# Side-chain replacements in a minibinder against an archaeal putative ATP-dependent zinc protease domain-containing protein

Target sequence: MENKIVLGLIEKIRLNEEEVMAKIDSGASRSSIHIKLASKLKLGPVIKSVRIKSSHGVQLRPVVKANVLIAGKKVEGSFTITNRENLKYPVLIGQEILKQGFLIDPLKNEISDN

Starting binder sequence: ETEEEIPLTDLEILFKIDPFFIIEFDEVDGNTGEQYYWYVVFLKEGKGKRVISWSNDFDEAVEILKEEVKEYNQ

This is the structural model for those sequences.
């Protein structure tokens, strides 16, 4: 029997001592975190960066390894640090973390008031 | 779209007062296509580096680093 944990499209997570809301996105290969949150938590270790070349230009982003608690399960993931100021959620959880024993049910956190 | 991993140690350090240093990172505004820069203040700590602060203004990042150095030495 598979022992996978079900996530909705939005989940409360914990990074260090901080609880924040995260977008769960199976379409993203990498997780990301807003620079303001990363600096507030003084996240590390940062040992690498990633250069992304696309039709929109070139981006260079640091990558931090961090432990995150999601729905009762603690996992380690790699997060690009980027500007998410204009986004609703400071953290995006992508495939690298989701492959660590999670399934997505889009209805989990959107079923209300019936 | 291509991605290349680069060790942090291969990037240019723009300013430092040990154990703090500043590296420039860059983004592209998804709406305008404008390139813009961030200056991240790191603390060297063993094998890894810890994110301390940031600014879009290099001179401001330097002042932040100097304040962190004062606090670190207190």
């Amino acid at each position: 029997m598979e022992n996978k944990i079900v996530l909705g499209l939005i989940e409360k997570i914990r990074l260090n001592e901080e609880e924040v809301m995260a977008k769960i996105d199976s379409g993203a290969s990498r997780s990301s975190i807003h620079i303001k949150l990363a600096s507030k938590l003084k996240l590390g270790p940062v040992i690498k960066s990633v250069r992304i070349k696309s039709s929109h230009g070139v981006q260079l982003r640091p990558v931090v390894k961090a432990n995150v608690l999601i729905a009762g399960k603690k996992v380690e993931g790699s997060f690009t640090i980027t500007n998410r100021e204009n986004l609703k959620y400071p953290v995006l959880i992508g495939q690298e973390i989701l492959k660590q024993g999670f399934l997505i049910d889009p209805l989990k956190n959107e079923i209300s008031d019936n | 779209e291509t991605e290349e991993e680069i060790p942090l140690t291969d990037l240019e350090i723009l300013f430092k007062i040990d154990p703090f240093f500043i590296i420039e990172f860059d983004e592209v505004d998804g709406n305008t296509g404008e390139q813009y820069y961030w200056y991240v203040v790191f603390l060297k700590e063993g094998k890894g580096k810890r994110v301390i602060s940031w600014s879009n203004d290099f001179d401001e990042a330097v002042e932040i680093l100097k304040e962190e150095v004062k606090e670190y030495n207190q």

Every structure and outcome here reflects how a computational model sees the interface, and none comes from an experiment.

## Round 1: F25D

The starting design is the first baseline. Its F25, in the third strand, rests against target L60, R61 and P62, and is replaced with aspartate.

Predicted affinity is far lower. No reliable bound arrangement emerges, so there are no new contacts to inspect. A short, charged side chain probably suits the nonpolar leucine and proline surface poorly.

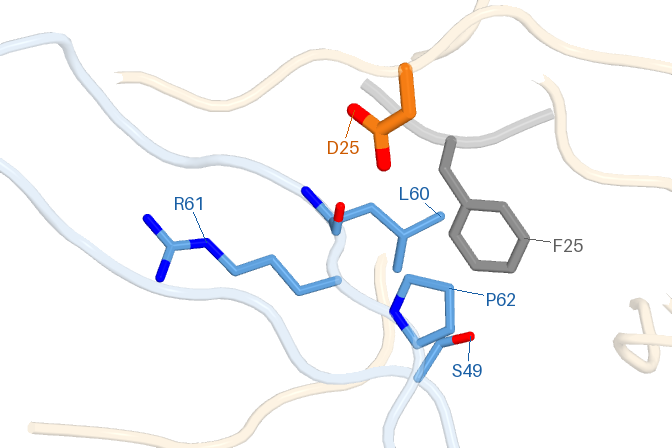
F25D beside target S49, L60, R61 and P62, with the old side chain in gray, the new one in orange and target residues in blue. Throughout, dashed lines are the polar contacts of just the one model drawn; a bond that most other predictions lack is treated as absent in the text.

## Round 2: F25L

The same binder ring, lying over target L60, R61 and P62, now becomes leucine.

This too is a much poorer predicted binder, and its placement is uncertain. Since leucine is nonpolar, hydrophobicity alone seems insufficient. The breadth and flatness of phenylalanine may matter, and the baseline keeps it.

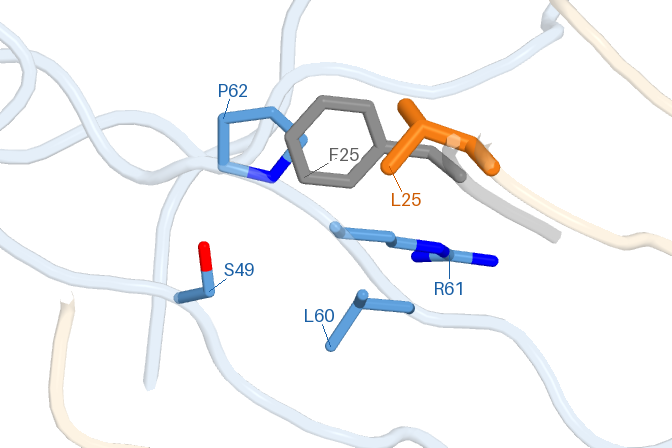
F25L with target S49, L60, R61 and P62.

## Round 3: E3F and F42W

Binder E3, which forms a salt bridge with target R30 and touches I52, becomes phenylalanine. Binder F42, which meets target V46, becomes tryptophan.

The modelled interaction gets much weaker, leaving no trustworthy pose. The lost charge pair, crowding by the larger ring, or both could be responsible. Neither replacement is kept.

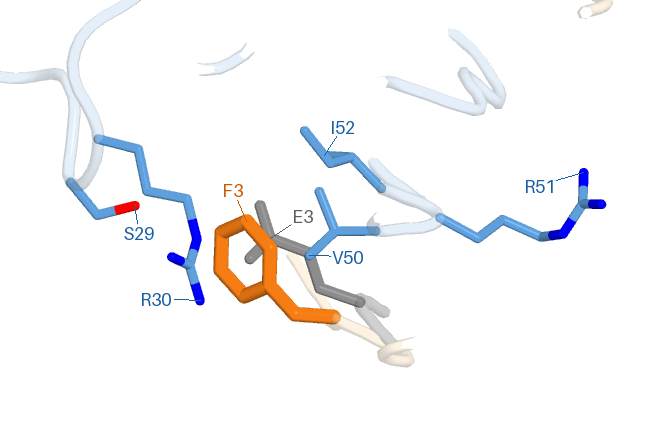
E3F among target S29, R30, V50, R51 and I52.

## Round 4: F42S

Binder F42, the fourth-strand residue against target V46, changes on its own to serine.

Predicted affinity falls sharply, and the binder cannot be placed with confidence. A small hydroxyl side chain presumably leaves the valine's nonpolar surface uncovered. Phenylalanine stays in the baseline.

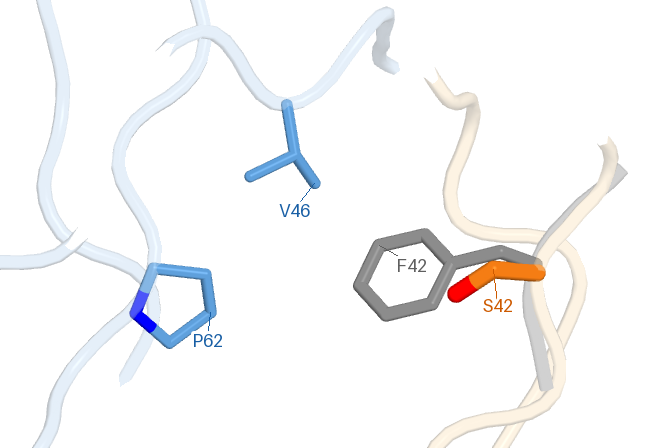
F42S near target V46 and P62.

## Round 5: F25V and R50Y

Valine replaces binder F25 over target L60, R61 and P62. In the binder's fifth strand, tyrosine replaces R50, which lies against target K42 and L43.

The result is a poorer predicted binder and is set aside. V25 reaches only target P62, while Y50 moves onto target G44 and P45. Binder E5 also loses its salt bridge to target R30. Reduced coverage at position 25 would fit the aspartate and leucine results, although the tyrosine may contribute.

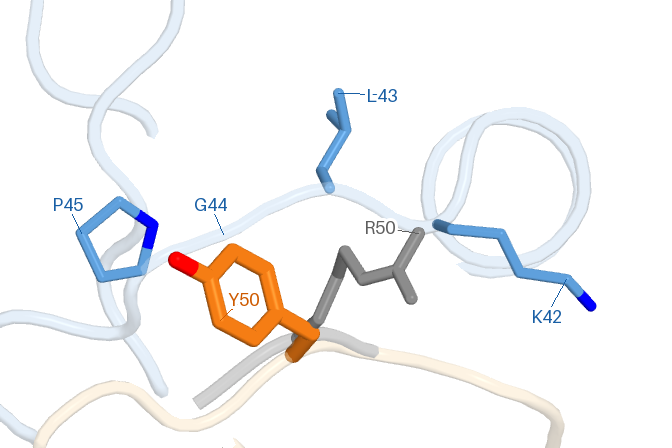
R50Y alongside target K42, L43, G44 and P45.

## Round 6: S53Y

Binder S53, in the fifth strand, only grazes target S39. It is replaced with tyrosine.

Predicted affinity is higher, and S53Y enters the baseline. The tyrosine itself just brushes target I35, but binder F42 now reaches target P62, and binder V51 reaches target I81. The benefit may therefore come indirectly, through closer packing nearby.

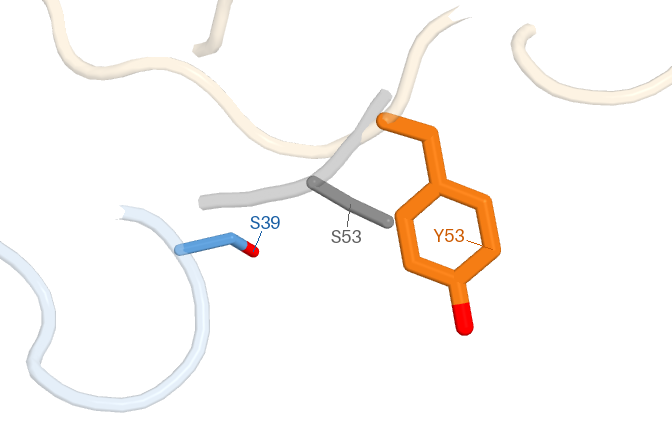
S53Y next to target S39.

## Round 7: E4I and I6H

In the binder's first strand, E4 becomes isoleucine and I6 becomes histidine. E4 holds target R51 through backbone pairing and a salt bridge. I6 leans on that same arginine and hydrogen-bonds to target S49 through its backbone.

The modelled interaction weakens greatly, so the baseline stands. Both positions keep their backbone bonds, but neither side chain engages target R51, and binder L8 loses its backbone bond to target I47. Strand pairing here probably needs side-chain support, though the two effects cannot be separated.

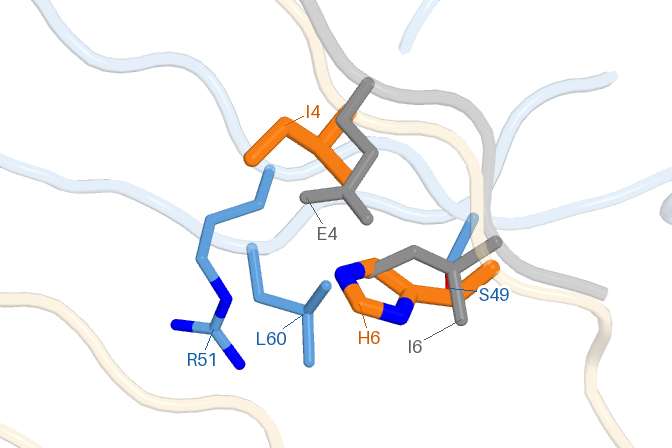
I6H and E4I with target S49, R51 and L60.

## Round 8: D26S and R50L

Binder D26 touches target Q59 and L60 and pairs with the backbone of the latter. Binder R50 rests on target K42 despite their like charges. They become serine and leucine, respectively.

Predicted affinity is much lower, and both replacements are dropped. S26 hydrogen-bonds to the target backbone at V58 and L60, but L50 finds no lasting partner, and binder W38 loses target I81 and T82. Any relief of charge repulsion is apparently outweighed, perhaps by the lost packing.

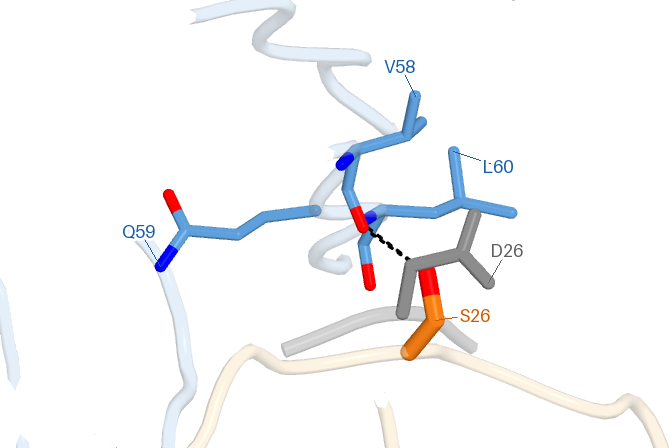
D26S beside target V58, Q59 and L60.

## Round 9: D26V and Y53D

Binder D26, against target Q59 and L60, now becomes valine. Binder Y53, in light contact with target I35, becomes aspartate.

Together they make a better predicted binder, which becomes the baseline. V26 preserves the packing and backbone bond, while D53 only skims target S39. Binder E27 gains contact with target N83, including a hydrogen bond to its backbone. Valine favors strand geometry and may steady this stretch, but the gain belongs to the pair. Tyrosine at position 53 is evidently dispensable in this combination.

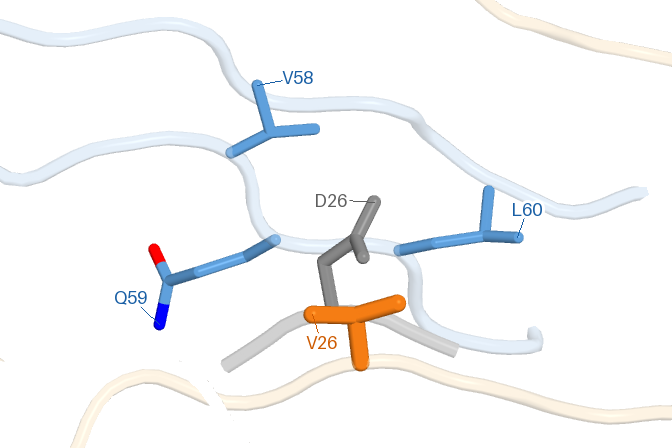
D26V beside target V58, Q59 and L60.

## Round 10: K49G

Binder K49, in the fifth strand, meets target V46 only through backbone hydrogen bonding. Glycine replaces it, removing the side chain.

The modelled interaction gets stronger, and K49G is carried forward. The backbone bond survives, binder E45 now touches target P45, and binder R50 settles against target G44 and bonds to its backbone. Glycine's small size and conformational freedom may let the binder follow this target loop more closely.

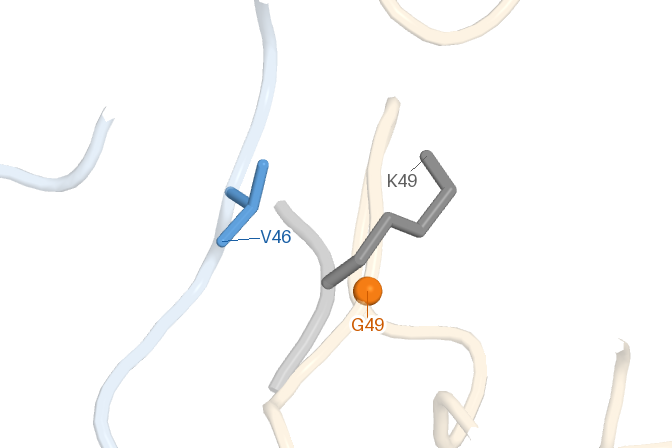
K49G opposite target V46.

## Round 11: T2E

Glutamate replaces binder T2, a first-strand residue whose backbone pairs with target K53.

Predicted affinity drops, so threonine stays. E2 keeps the backbone bond but forms no salt bridge with the lysine, a reminder that neighboring opposite charges need not pair. Farther away, binder E27 and Y36 lose their bonds to the backbone of target N83. Threonine's preference for strands may matter, but the local contacts do not explain the result.

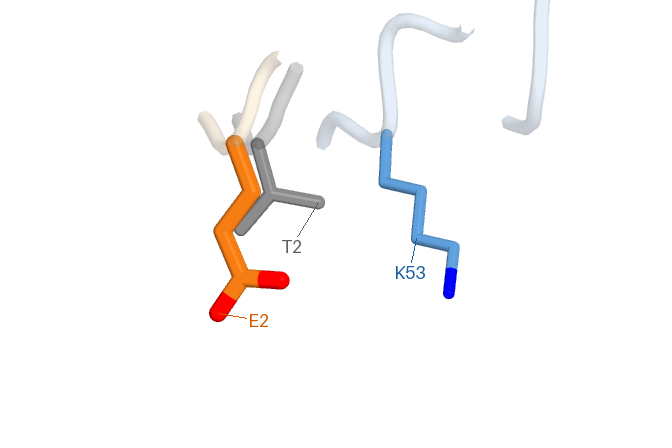
T2E opposite target K53.

## Round 12: E5Q and L8S

Binder E5, salt-bridged to target R30 and K48, becomes glutamine. The binder's loop residue L8, which covers target V46 and I47 and pairs with the I47 backbone, becomes serine.

This variant is a far poorer predicted binder and is not retained. Q5 hydrogen-bonds to target R30 and touches I52, but the salt bridges are gone. S8 gives up the nonpolar contacts and switches its backbone partner to target S49. Losing either the charge or the leucine anchor could plausibly unsettle this segment.

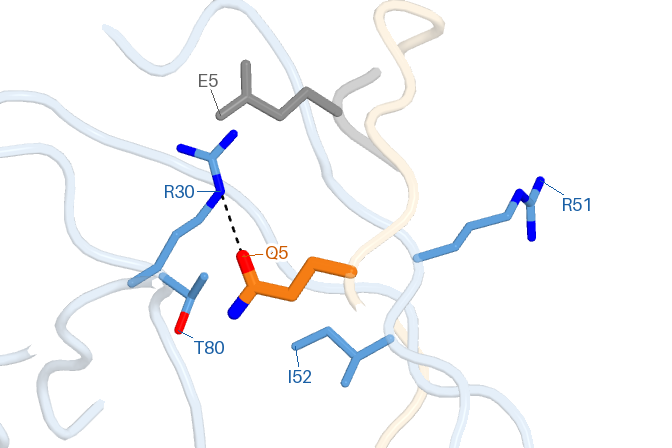
E5Q with target R30, R51, I52 and T80, with the old binder superimposed on the new pose.

## Round 13: V40Y

Binder V40, in the fourth strand, makes only glancing contact with target I35. Tyrosine takes its place.

Predicted affinity is far lower, and valine remains. Y40 actually touches more of the target, lying against I35, P62 and I81 and hydrogen-bonding to the I81 backbone. Meanwhile, binder E27 and Y36 lose their hold on target N83. The bulky ring may act as a wedge, gaining its own contacts at the expense of the surrounding fit.

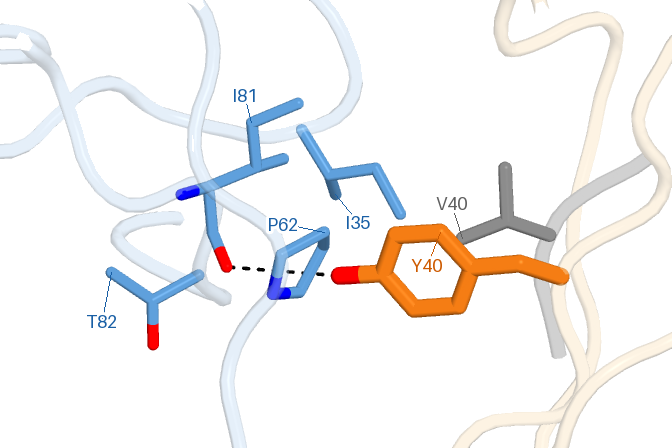
V40Y among target I35, P62, I81 and T82.

## Round 14: E1L and V26F

The binder's terminal E1, resting on target I52 and S54, becomes leucine. Binder V26, against target Q59 and L60, becomes phenylalanine.

The modelled interaction is about as strong as before, and the baseline is unchanged. L1 only brushes target K53 and S54, while F26 keeps the old contacts and adds target V58. Both positions may be tolerant, or a gain at one may cancel a loss at the other.

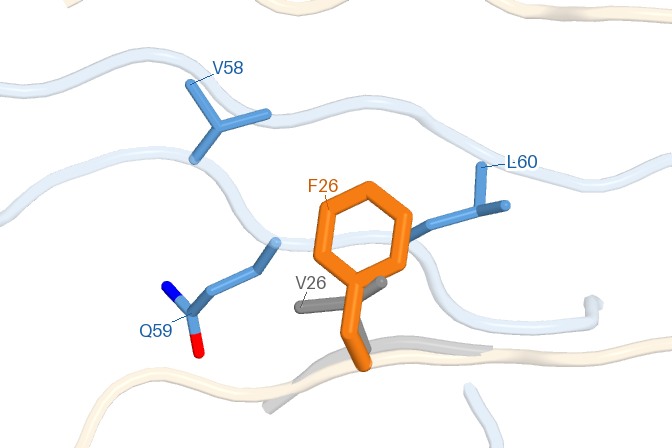
V26F beside target V58, Q59 and L60.

## Round 15: V51I

Binder V51 touches target S39 and pairs with the backbone of target L43. Replacing it with isoleucine adds one carbon.

Predicted affinity hardly moves, so the baseline keeps valine. I51 retains those contacts and also reaches target A38, V46 and I81. Either branched side chain seems adequate to support the strand, with no evident reward for the extra reach.

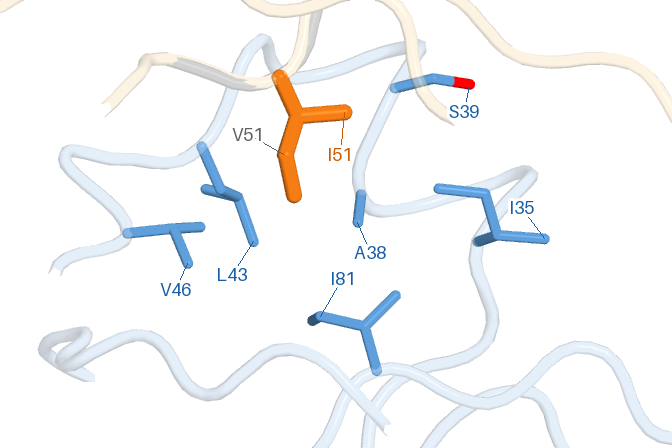
V51I among target I35, A38, S39, L43, V46 and I81.

## Round 16: W54Y

Tyrosine replaces binder W54, a fifth-strand residue lying against target I35 and N83.

The variant is a comparable predicted binder and is not adopted. Y54 stays on target I35 and trades N83 for K36. Covering the isoleucine may be the main role here, and either aromatic ring can fill it.

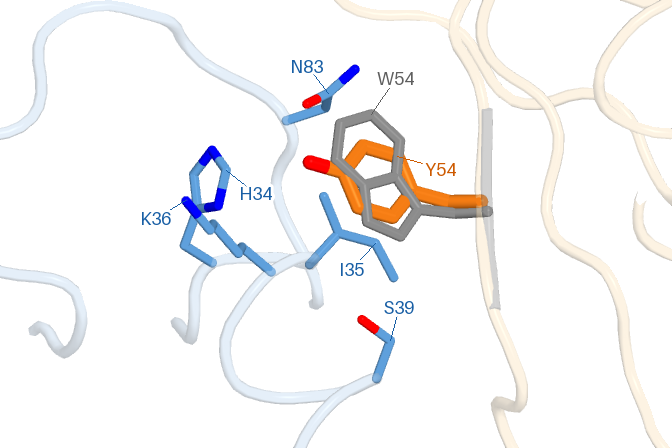
W54Y with target H34, I35, K36, S39 and N83.

## Round 17: E4Y

Binder E4, joined to target R51 by backbone pairing and a salt bridge, becomes tyrosine.

Predicted affinity is essentially level, and glutamate stays. Y4 keeps the backbone bond, lies against the arginine and hydrogen-bonds to it, which may compensate for the missing salt bridge. A negative charge is thus not essential here. The decline in round 7 may instead reflect isoleucine's failure to engage the arginine, the accompanying I6H, or both.

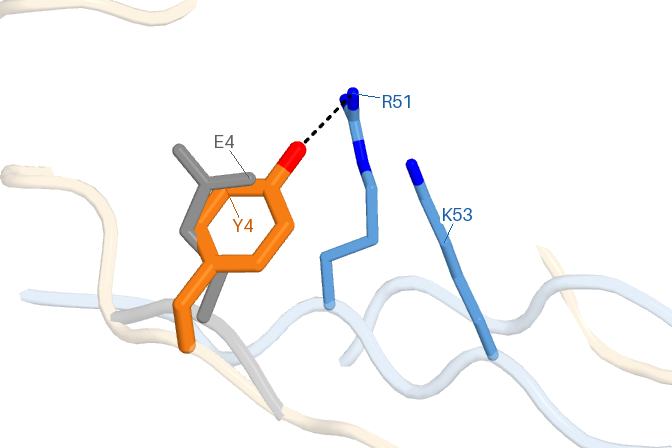
E4Y near target R51 and K53.

## Round 18: P7A

Binder P7, at the end of the first strand, has only faint contact with target I47 and K48. It becomes alanine.

The modelled interaction gets far weaker, and proline is retained. The binder shifts: A7 pairs with the backbone of target R51, binder E4 pairs with target K53, and binder T2 loses that partner. Proline has a constrained backbone and no amide hydrogen to donate, so it probably prevents this alternative strand alignment. A residue can matter greatly while hardly touching the target.

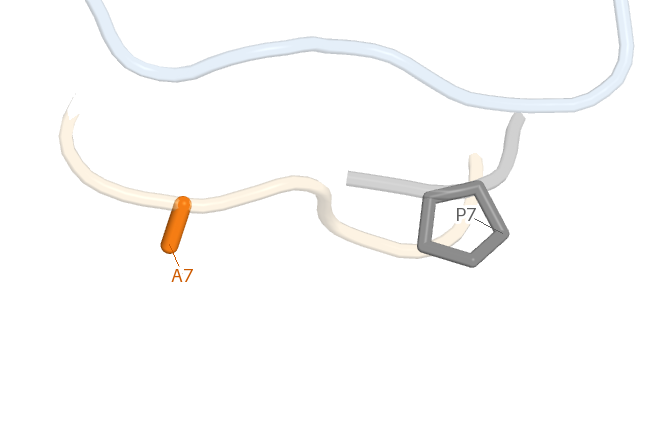
P7A with the old binder superimposed on the new pose and no target residue near enough to be drawn.

## The final design

The best design is the baseline established in round 10. It differs from the start by D26V, K49G and S53D, the last by way of tyrosine. Its predicted affinity is far higher than that of the starting design, and its interface is modelled with confidence.

Final binder sequence: ETEEEIPLTDLEILFKIDPFFIIEFVEVDGNTGEQYYWYVVFLKEGKGGRVIDWSNDFDEAVEILKEEVKEYNQ

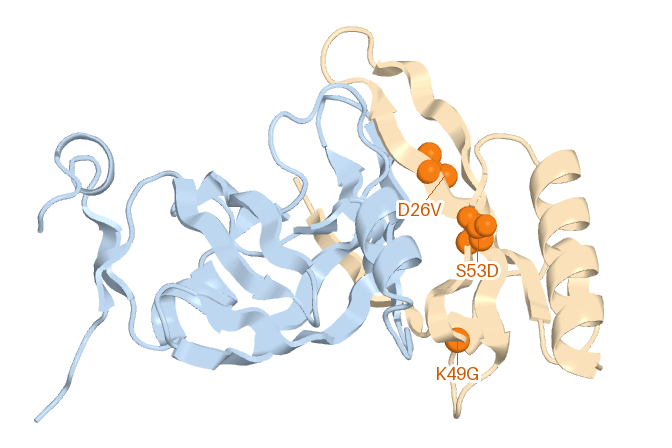
The whole final complex, with the target in pale blue, the binder in pale orange and side chains that differ from the start as orange spheres.

## What this target wants from a binder

The predictions favor an N-terminal binder segment that pairs, in a fixed alignment, with the target backbone from I47 to K53. Single replacements support keeping threonine at binder position 2 and proline at 7. Paired replacements suggest, less firmly, acidic residues at 3 and 5 near target R30 and K48, and nonpolar residues at 6 and 8. Binder position 4 can engage target R51 with glutamate or tyrosine.

In the binder's middle strands, the favored residues are phenylalanine at 25, over target L60 to P62, and phenylalanine at 42, against target V46. A nonpolar side chain appears to suit position 26. Binder E27 bridges to target R61, and binder W38 covers the patch around target I35 and I81, though neither is varied.

Along the target segment from I35 to V46, the predictions favor glycine at binder position 49 and accept valine or isoleucine at 51 and tryptophan or tyrosine at 54. Binder R50 is worth keeping, although it is only tested alongside other replacements.

The changes to avoid are shrinking the binder's rings at 25 and 42, putting a residue as bulky as tyrosine at 40, and removing the proline that appears to set the strand alignment. Added contacts alone do not ensure higher predicted affinity, so each replacement is best judged by its effect on the whole interface.